# A helical minibinder against phosphoglucomutase

The starting design is a 76-residue minibinder that lies with its second helix across a β-sheet of the target and its third helix beside a neighbouring loop. The target is a phosphoglucomutase from a bioreactor metagenome, possibly a single domain of the enzyme. All structures here, and all judgements of whether a mutation strengthens, weakens or preserves binding, are computed rather than measured.

Target sequence: MLAAEACIAYGERGMTLADALEEIYETYGYFSESVKSYTLEGKEGMEQIAGCMQKLRMAPPEAFAAILVDEYEDYLSGERTHRGGEKSALALPKNDTLRWLLADESWIVIRPSGTEPKLKLYIGARAKTKAELDATLRQLMQDVDARLKGYLA

Starting design: QSEIERKFREAIEEVKKLIKKVKDRRDRTLFMIIIRDFEDKFEYIVKEDDEDSEEKLEELFEKLLEFAAEVRKANF

The two are predicted to dock like this:
Amino acid sequence: MLAAEACIAYGERGMTLADALEEIYETYGYFSESVKSYTLEGKEGMEQIAGCMQKLRMAPPEAFAAILVDEYEDYLSGERTHRGGEKSALALPKNDTLRWLLADESWIVIRPSGTEPKLKLYIGARAKTKAELDATLRQLMQDVDARLKGYLA
Amino acid sequence: QSEIERKFREAIEEVKKLIKKVKDRRDRTLFMIIIRDFEDKFEYIVKEDDEDSEEKLEELFEKLLEFAAEVRKANF
């Protein structure tokens, strides 16, 4: 999301996009985000989303697409769980959000809308090459999407 | 555009500026996700334009102000 939106913005302003992006990638590596929304219907949809969040909390995945989870954050409980089971407190205010931080610095955020029967999935990835980045985003999206569709059914 | 719509749009831009100043990259990422969610909800309510849209926008605006306060705390 951020890299794609930056590319759109630079193009709209007539800047030399290729030069700017190349310098960023050579310095920081490639980074990009993907977003997917799951829109359900009515009260039943709200219950399906709440159930999905409960299932994720009851058994938080320890890996996605074979990438180990380093930290799992539940902003409703206010706890961060490190690999190995150690817990620490989150400083941010409570909200219904789950975040996984992966060993390769990729991350996954899952949040319900709160006022609509909608669930949002955000995935961010980082890699040394664009090809690796694209593959990582695709693999993570496939893994998480399959899980969410199963829990929302 | 109504006054609440204008105030909401102005507040969104102000909060985005605050988020850019947050030093912790992980916190900035999460805050940007949350502000985008506010934008999506705002756009949906404005597009529906039904008889209780102003009330919905006022409620959303109160939540946005609460979020802005939390972003300010993260800058301390």

On binder helix 2, T29, L30 and I33 cover a largely hydrophobic patch formed by target Y75, W107, V109 and Y122. At one end, binder R26 pairs with target E71 and makes a backbone hydrogen bond to target R99. Toward the other, binder D37 and D40 face a basic patch, target R111 and K120. The target loop carrying L92 and P93 meets binder D27, F31 and E70.

## The rim of the interface

Trial 1 makes K63T in binder helix 3, where the lysine only grazes target T115. The predicted effect is that binding gets neither stronger nor weaker, so the starting design remains the running best. T63 has no lasting contact, while binder F67 comes to rest on target P93. The lysine's light touch appears to contribute little.

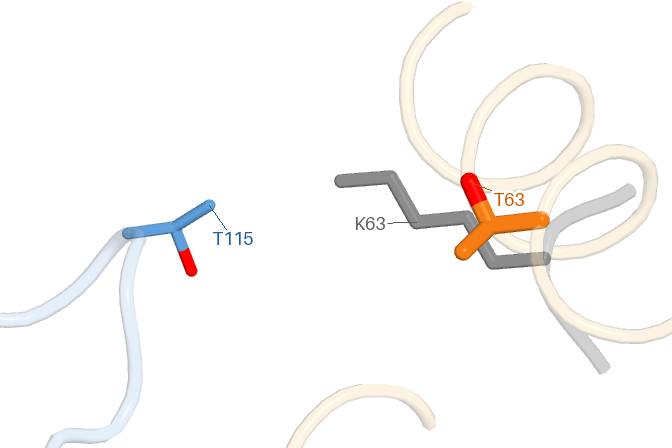
Binder mutation K63T beside target T115, with the old side chain in gray, the new one in orange and the target in blue. Only one of the repeated predictions is pictured each time, with dashes for its possible hydrogen bonds; a bond that most other predictions lack is treated as absent in the text.

Trial 2 is R25T/E43N. Binder R25 sits near the like charge of target R126, and binder E43 has no regular partner. The pair is predicted to leave complex formation essentially unaffected and is not kept. Neither new residue engages the target, and any repulsion between the arginines is probably mild.

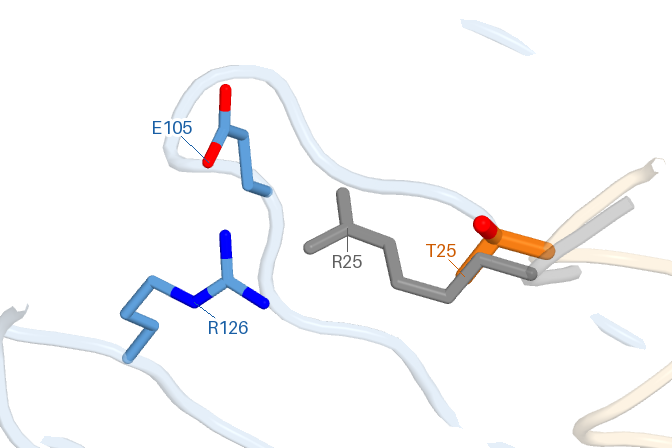
R25T with target E105 and R126.

## Along helix 2

Trial 3, L30N, replaces the leucine that rests against target Y75. It seems to diminish predicted affinity sharply and is discarded. The variant has no reliable placement on the target, so new contacts cannot be read. A polar amide is presumably a poor substitute for leucine against an aromatic ring.

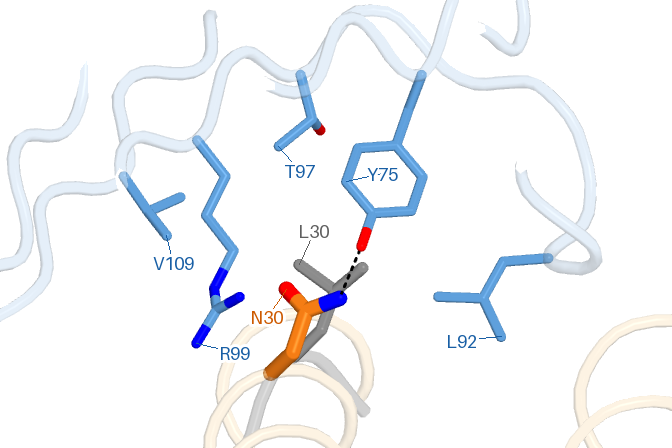
L30N among target Y75, L92, T97, R99 and V109.

Trial 4, Y44F, removes the hydroxyl from a ring lying against target E116. This is expected to leave affinity for the target intact, and the running best stands. F44 keeps the same contact, and binder L30 also reaches target L92. The hydroxyl looks dispensable.

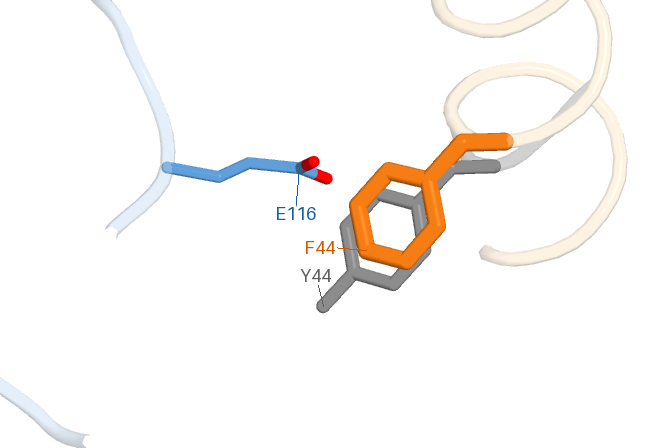
Y44F beside target E116.

Trial 5, D37V, replaces the aspartate that forms salt bridges with target R111 and K120. The likely effect is that modelled binding gets much weaker, and the mutation is dropped. No dependable complex emerges. Valine removes the charge but also adds branched, nonpolar bulk near the backbone, which may fit poorly beside these basic residues.

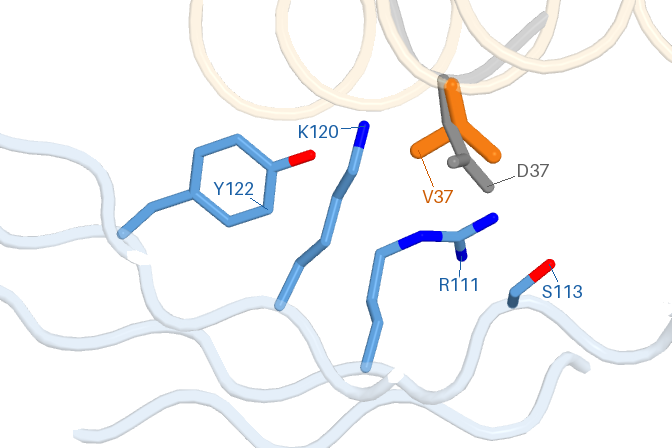
D37V laid onto the earlier design's pose, with target R111, S113, K120 and Y122.

Trial 6, I33F/D37F, changes that same aspartate along with the isoleucine nestled among target W107, V109 and Y122. The pair is predicted to disfavor complex formation strongly and is not retained. The binder's position becomes uncertain. The rings may hold the helix off the sheet, though this trial cannot divide the blame between them.

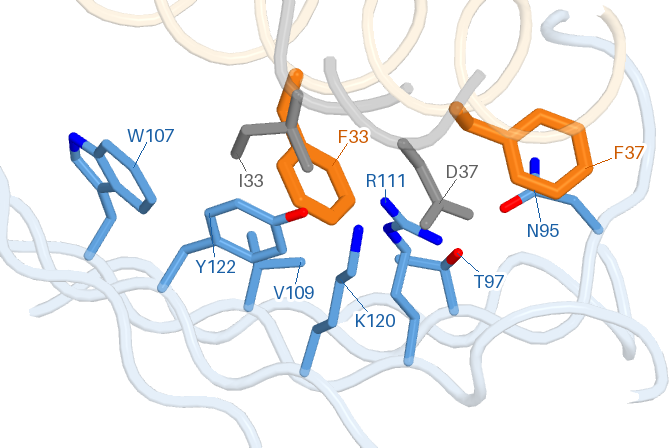
I33F/D37F with target residues including W107, V109, R111, K120 and Y122.

Trial 7, I33W, changes only the isoleucine on target W107, V109 and Y122. It seems to cut computed affinity severely, so I33 stays. Again there is no trustworthy bound arrangement. Since tryptophan is also hydrophobic, size and shape are the likelier problem.

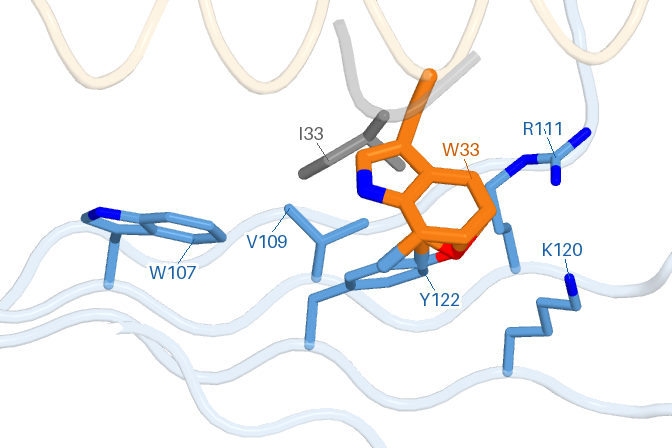
I33W facing target W107, V109, R111, K120 and Y122.

Trial 8, Y44K, puts a positive charge where the tyrosine meets target E116. Affinity is expected to stay about the same, and the mutation is not carried forward. K44 lies along E116 and forms a salt bridge with it. Such a pair may gain little overall, because both charges are otherwise well solvated by water.

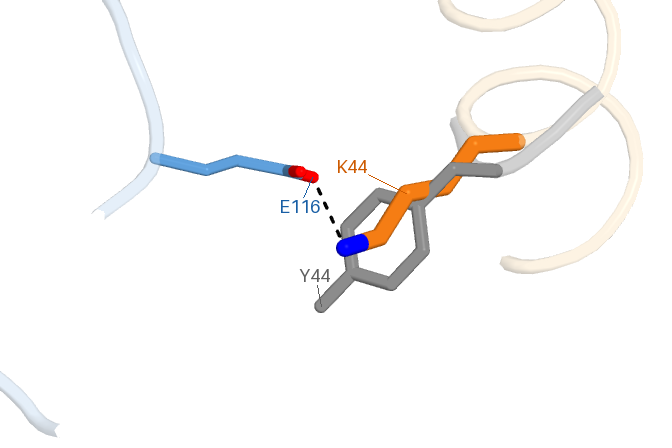
Y44K beside target E116.

Trial 9, L30E, puts an acid in place of the leucine on target Y75. The predicted effect is far weaker binding, and the starting design remains the running best. The variant cannot be placed with any certainty. Together with L30N, this suggests that the site needs a nonpolar side chain, even with target R99 nearby.

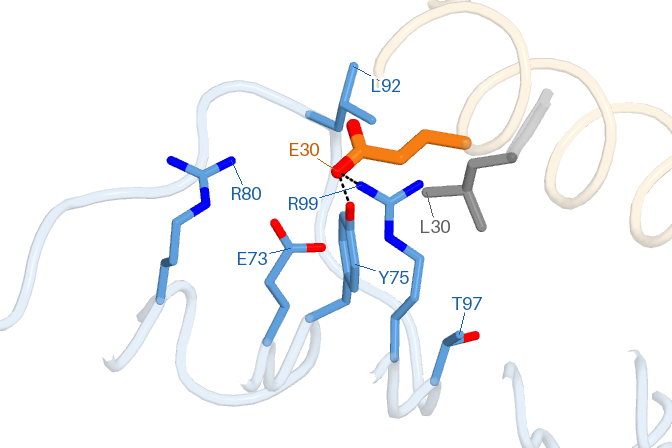
L30E among target E73, Y75, R80, L92, T97 and R99.

Trial 10, D37G, removes the side chain that bridges to target R111 and K120. It is predicted to favor complex formation, and this variant becomes the running best. G37 only brushes R111, and the binder shifts. Binder D27 leaves target L92 for a salt bridge with target R99, while binder Y44 and F67 settle against target T115 and L92, respectively. Binder R26 loses its bridge to target E71, and binder K41 its hydrogen bond to the backbone of target S113.

Glycine usually costs helix stability, but here it may make room for a better overall fit. Set beside valine, it suggests that space matters more than charge at position 37.

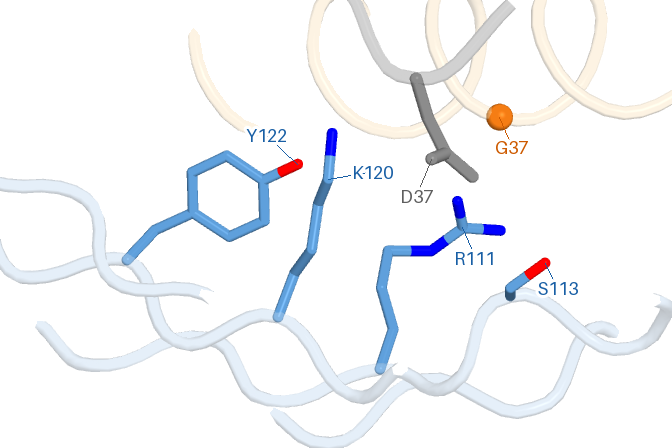
D37G with target R111, S113, K120 and Y122.

## Helix 3 and the target loop

Trial 11 is D27I/E70Y. In the running best, binder D27 pairs with target R99, and binder E70 lies along target A91, L92 and P93. The pair seems to diminish modelled affinity greatly and is set aside. No convincing complex is found. The lost salt bridge, a bulky ring against the loop, or both could be responsible.

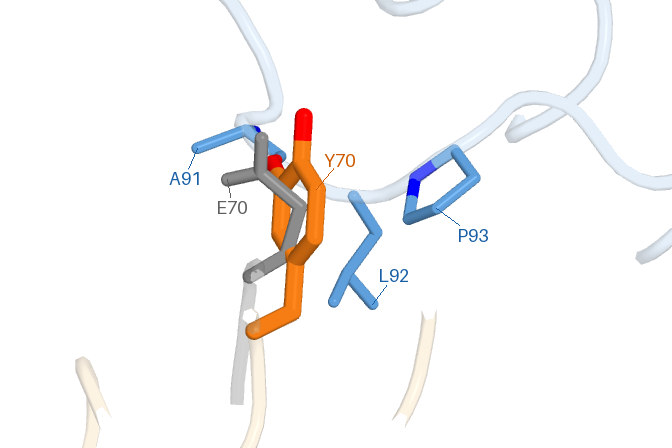
E70Y beside target A91, L92 and P93.

Trial 12 repeats K63T, now on the D37G background, where the lysine has no persistent target contact. The mutation is expected to raise affinity for the target, making D37G/K63T the running best. T63 sits against target P93, which binder E70 no longer touches. The mutation was neutral in trial 1, so the shift accompanying D37G has plausibly brought the short threonine within reach of the proline.

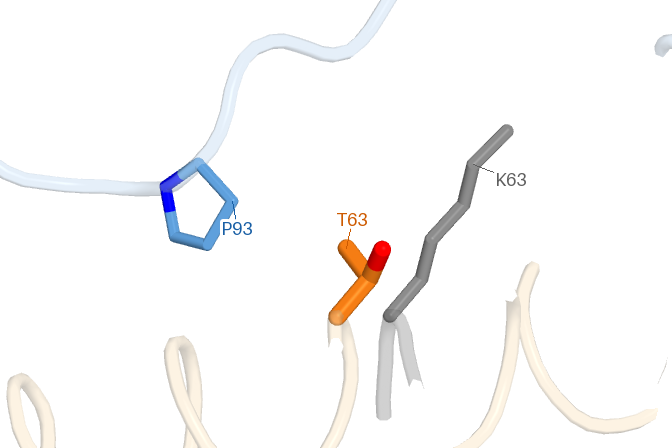
K63T beside target P93.

Trial 13, F67Y, adds a hydroxyl to the ring that covers target L92 and P93. The likely effect is weaker computed binding, so F67 stays. Y67 keeps P93 but loses L92, and binder E70 moves from target A91 to P93. The hydroxyl probably suits this nonpolar surface poorly and displaces the ring.

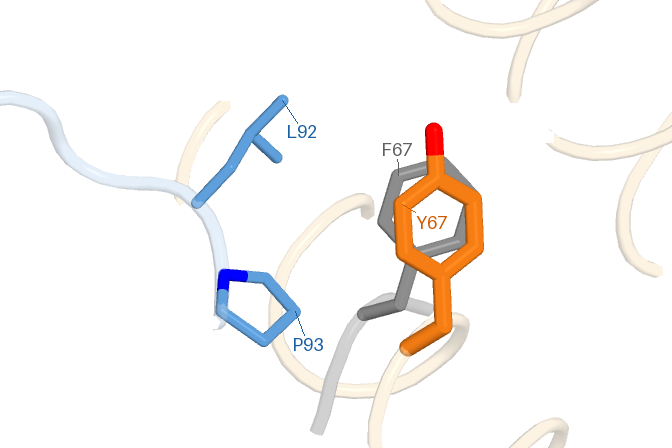
F67Y against target L92 and P93.

## The sheet and its basic patch

Trial 14, D40R, reverses the charge of an aspartate that, in the running best, no longer holds a steady target contact. It is predicted to disfavor complex formation and is not kept. R40 lies close to target R111 and K120, so repulsion between like charges is the natural explanation.

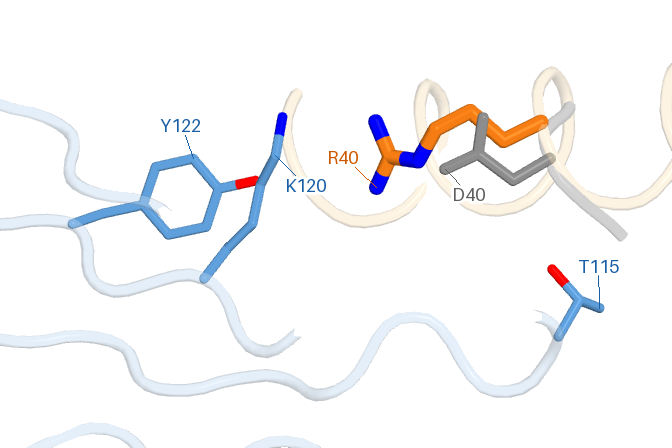
D40R with target T115, K120 and Y122.

Trial 15 is D27W/L30V. Binder D27 bridges to target R99, and binder L30 now fits among target Y75, R99 and V109. The pair seems to diminish predicted affinity drastically and is discarded. The binder finds no well-defined seat. Tryptophan trades a charge for bulk and valine has less reach than leucine, so either could contribute.

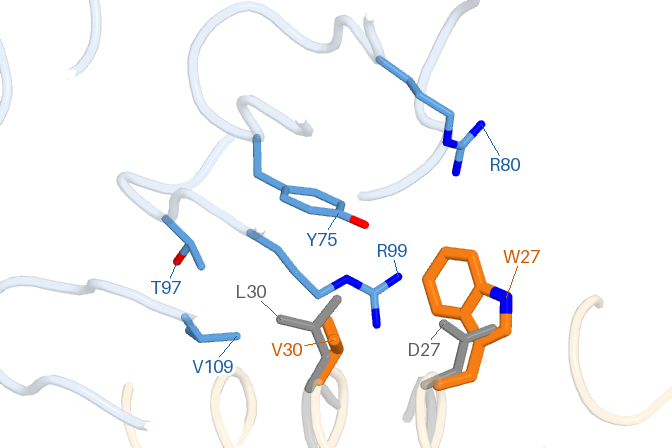
D27W/L30V laid onto the earlier design's pose, with target Y75, R80, T97, R99 and V109.

Trial 16 is F31N/I33Y. Binder F31 leans on target L92, and binder I33 on target V109 and Y122. These mutations are expected to lower affinity by a wide margin, and the running best is unchanged. The modelled complex is too uncertain to give contacts. Crowding at position 33 would agree with the other aromatics tried there, but losing the hydrophobic ring at 31 may matter too.

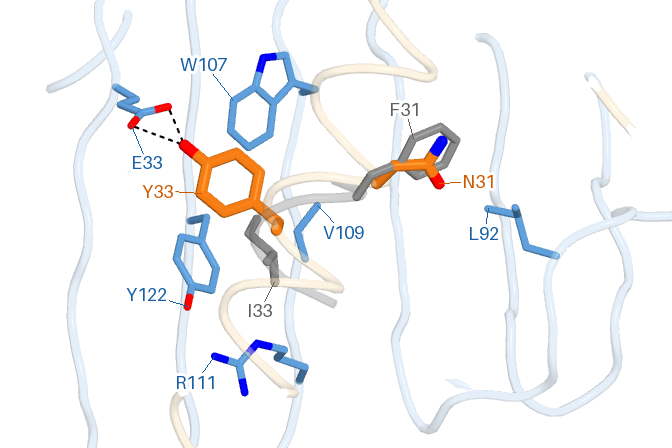
F31N/I33Y with target E33, L92, W107, V109, R111 and Y122.

Trial 17, D40E/F76Q, lengthens the acid at position 40 and replaces the binder's terminal phenylalanine. Neither old residue touches the target consistently. The predicted effect is stronger binding, and both mutations join D37G/K63T in the running best. E40 forms a salt bridge with target K120, while Q76 finds no partner. Glutamate's extra reach is a plausible reason, although neither mutation is tested alone.

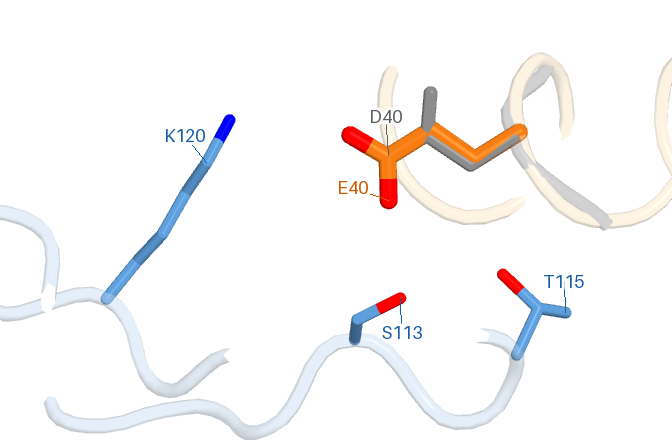
D40E with target S113, T115 and K120.

Trial 18, R36E/F38Y, changes two helix 2 residues that lack stable target contacts. The pair is predicted to favor complex formation and is carried forward. E36 forms salt bridges with target R111 and K120 and a hydrogen bond with target Y122, and binder E40 now reaches R111 as well. Y38 just skims target P93 and N95. Turning a positive charge negative beside the basic patch probably helps, but the contribution of each mutation is not isolated.

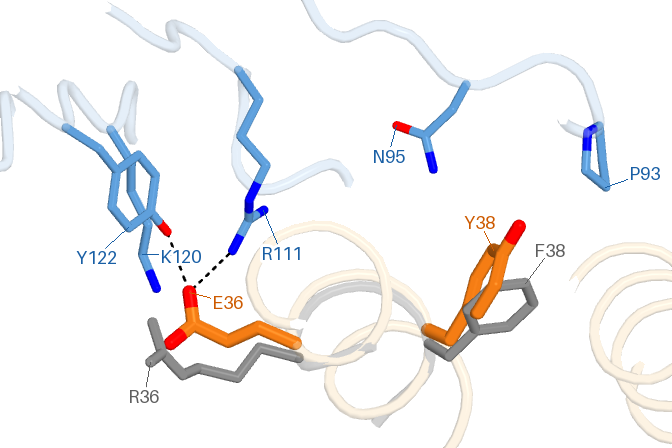
R36E/F38Y with target P93, N95, R111, K120 and Y122.

## The whole interface

The best design overall is R36E/D37G/F38Y/D40E/K63T/F76Q. It is predicted to bind far better than the starting design, and its interface is modelled with confidence.

Final design: QSEIERKFREAIEEVKKLIKKVKDRRDRTLFMIIIEGYEEKFEYIVKEDDEDSEEKLEELFETLLEFAAEVRKANQ

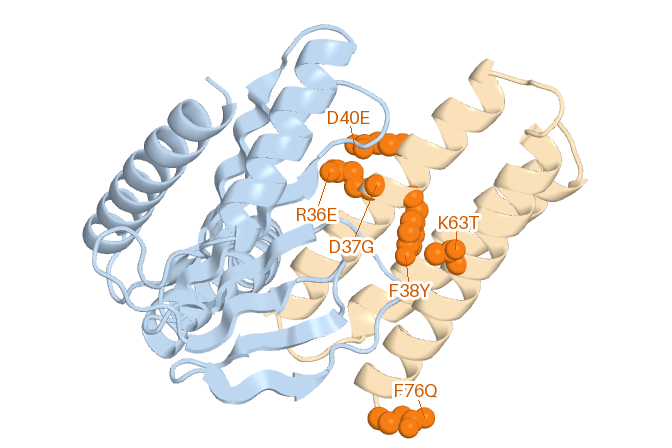
The final complex, with the target in pale blue, the binder in pale orange and the side chains that differ from the start as orange spheres.

The predictions favor a binder that lays medium-sized aliphatic side chains on the sheet: leucine at 30 against target Y75, R99 and V109, and isoleucine at 33 against target V109 and Y122. Binder R26, D27 and T29 extend this surface, with D27 paired to target R99, though none is tested alone. Beside target R111 and K120, the favored arrangement is glycine at 37 flanked by glutamates at 36 and 40, each glutamate having arrived with another mutation. On the target's L92 and P93 loop, the models favor nonpolar contact from binder F31, F67 and, once glycine is at 37, T63. Binder positions 25, 43 and 44 tolerate the substitutions tried.

The predictions argue against polar or acidic residues at binder position 30, aromatics at 33, branched or bulky nonpolar side chains at 37, a positive charge at 40 and a ring hydroxyl at 67.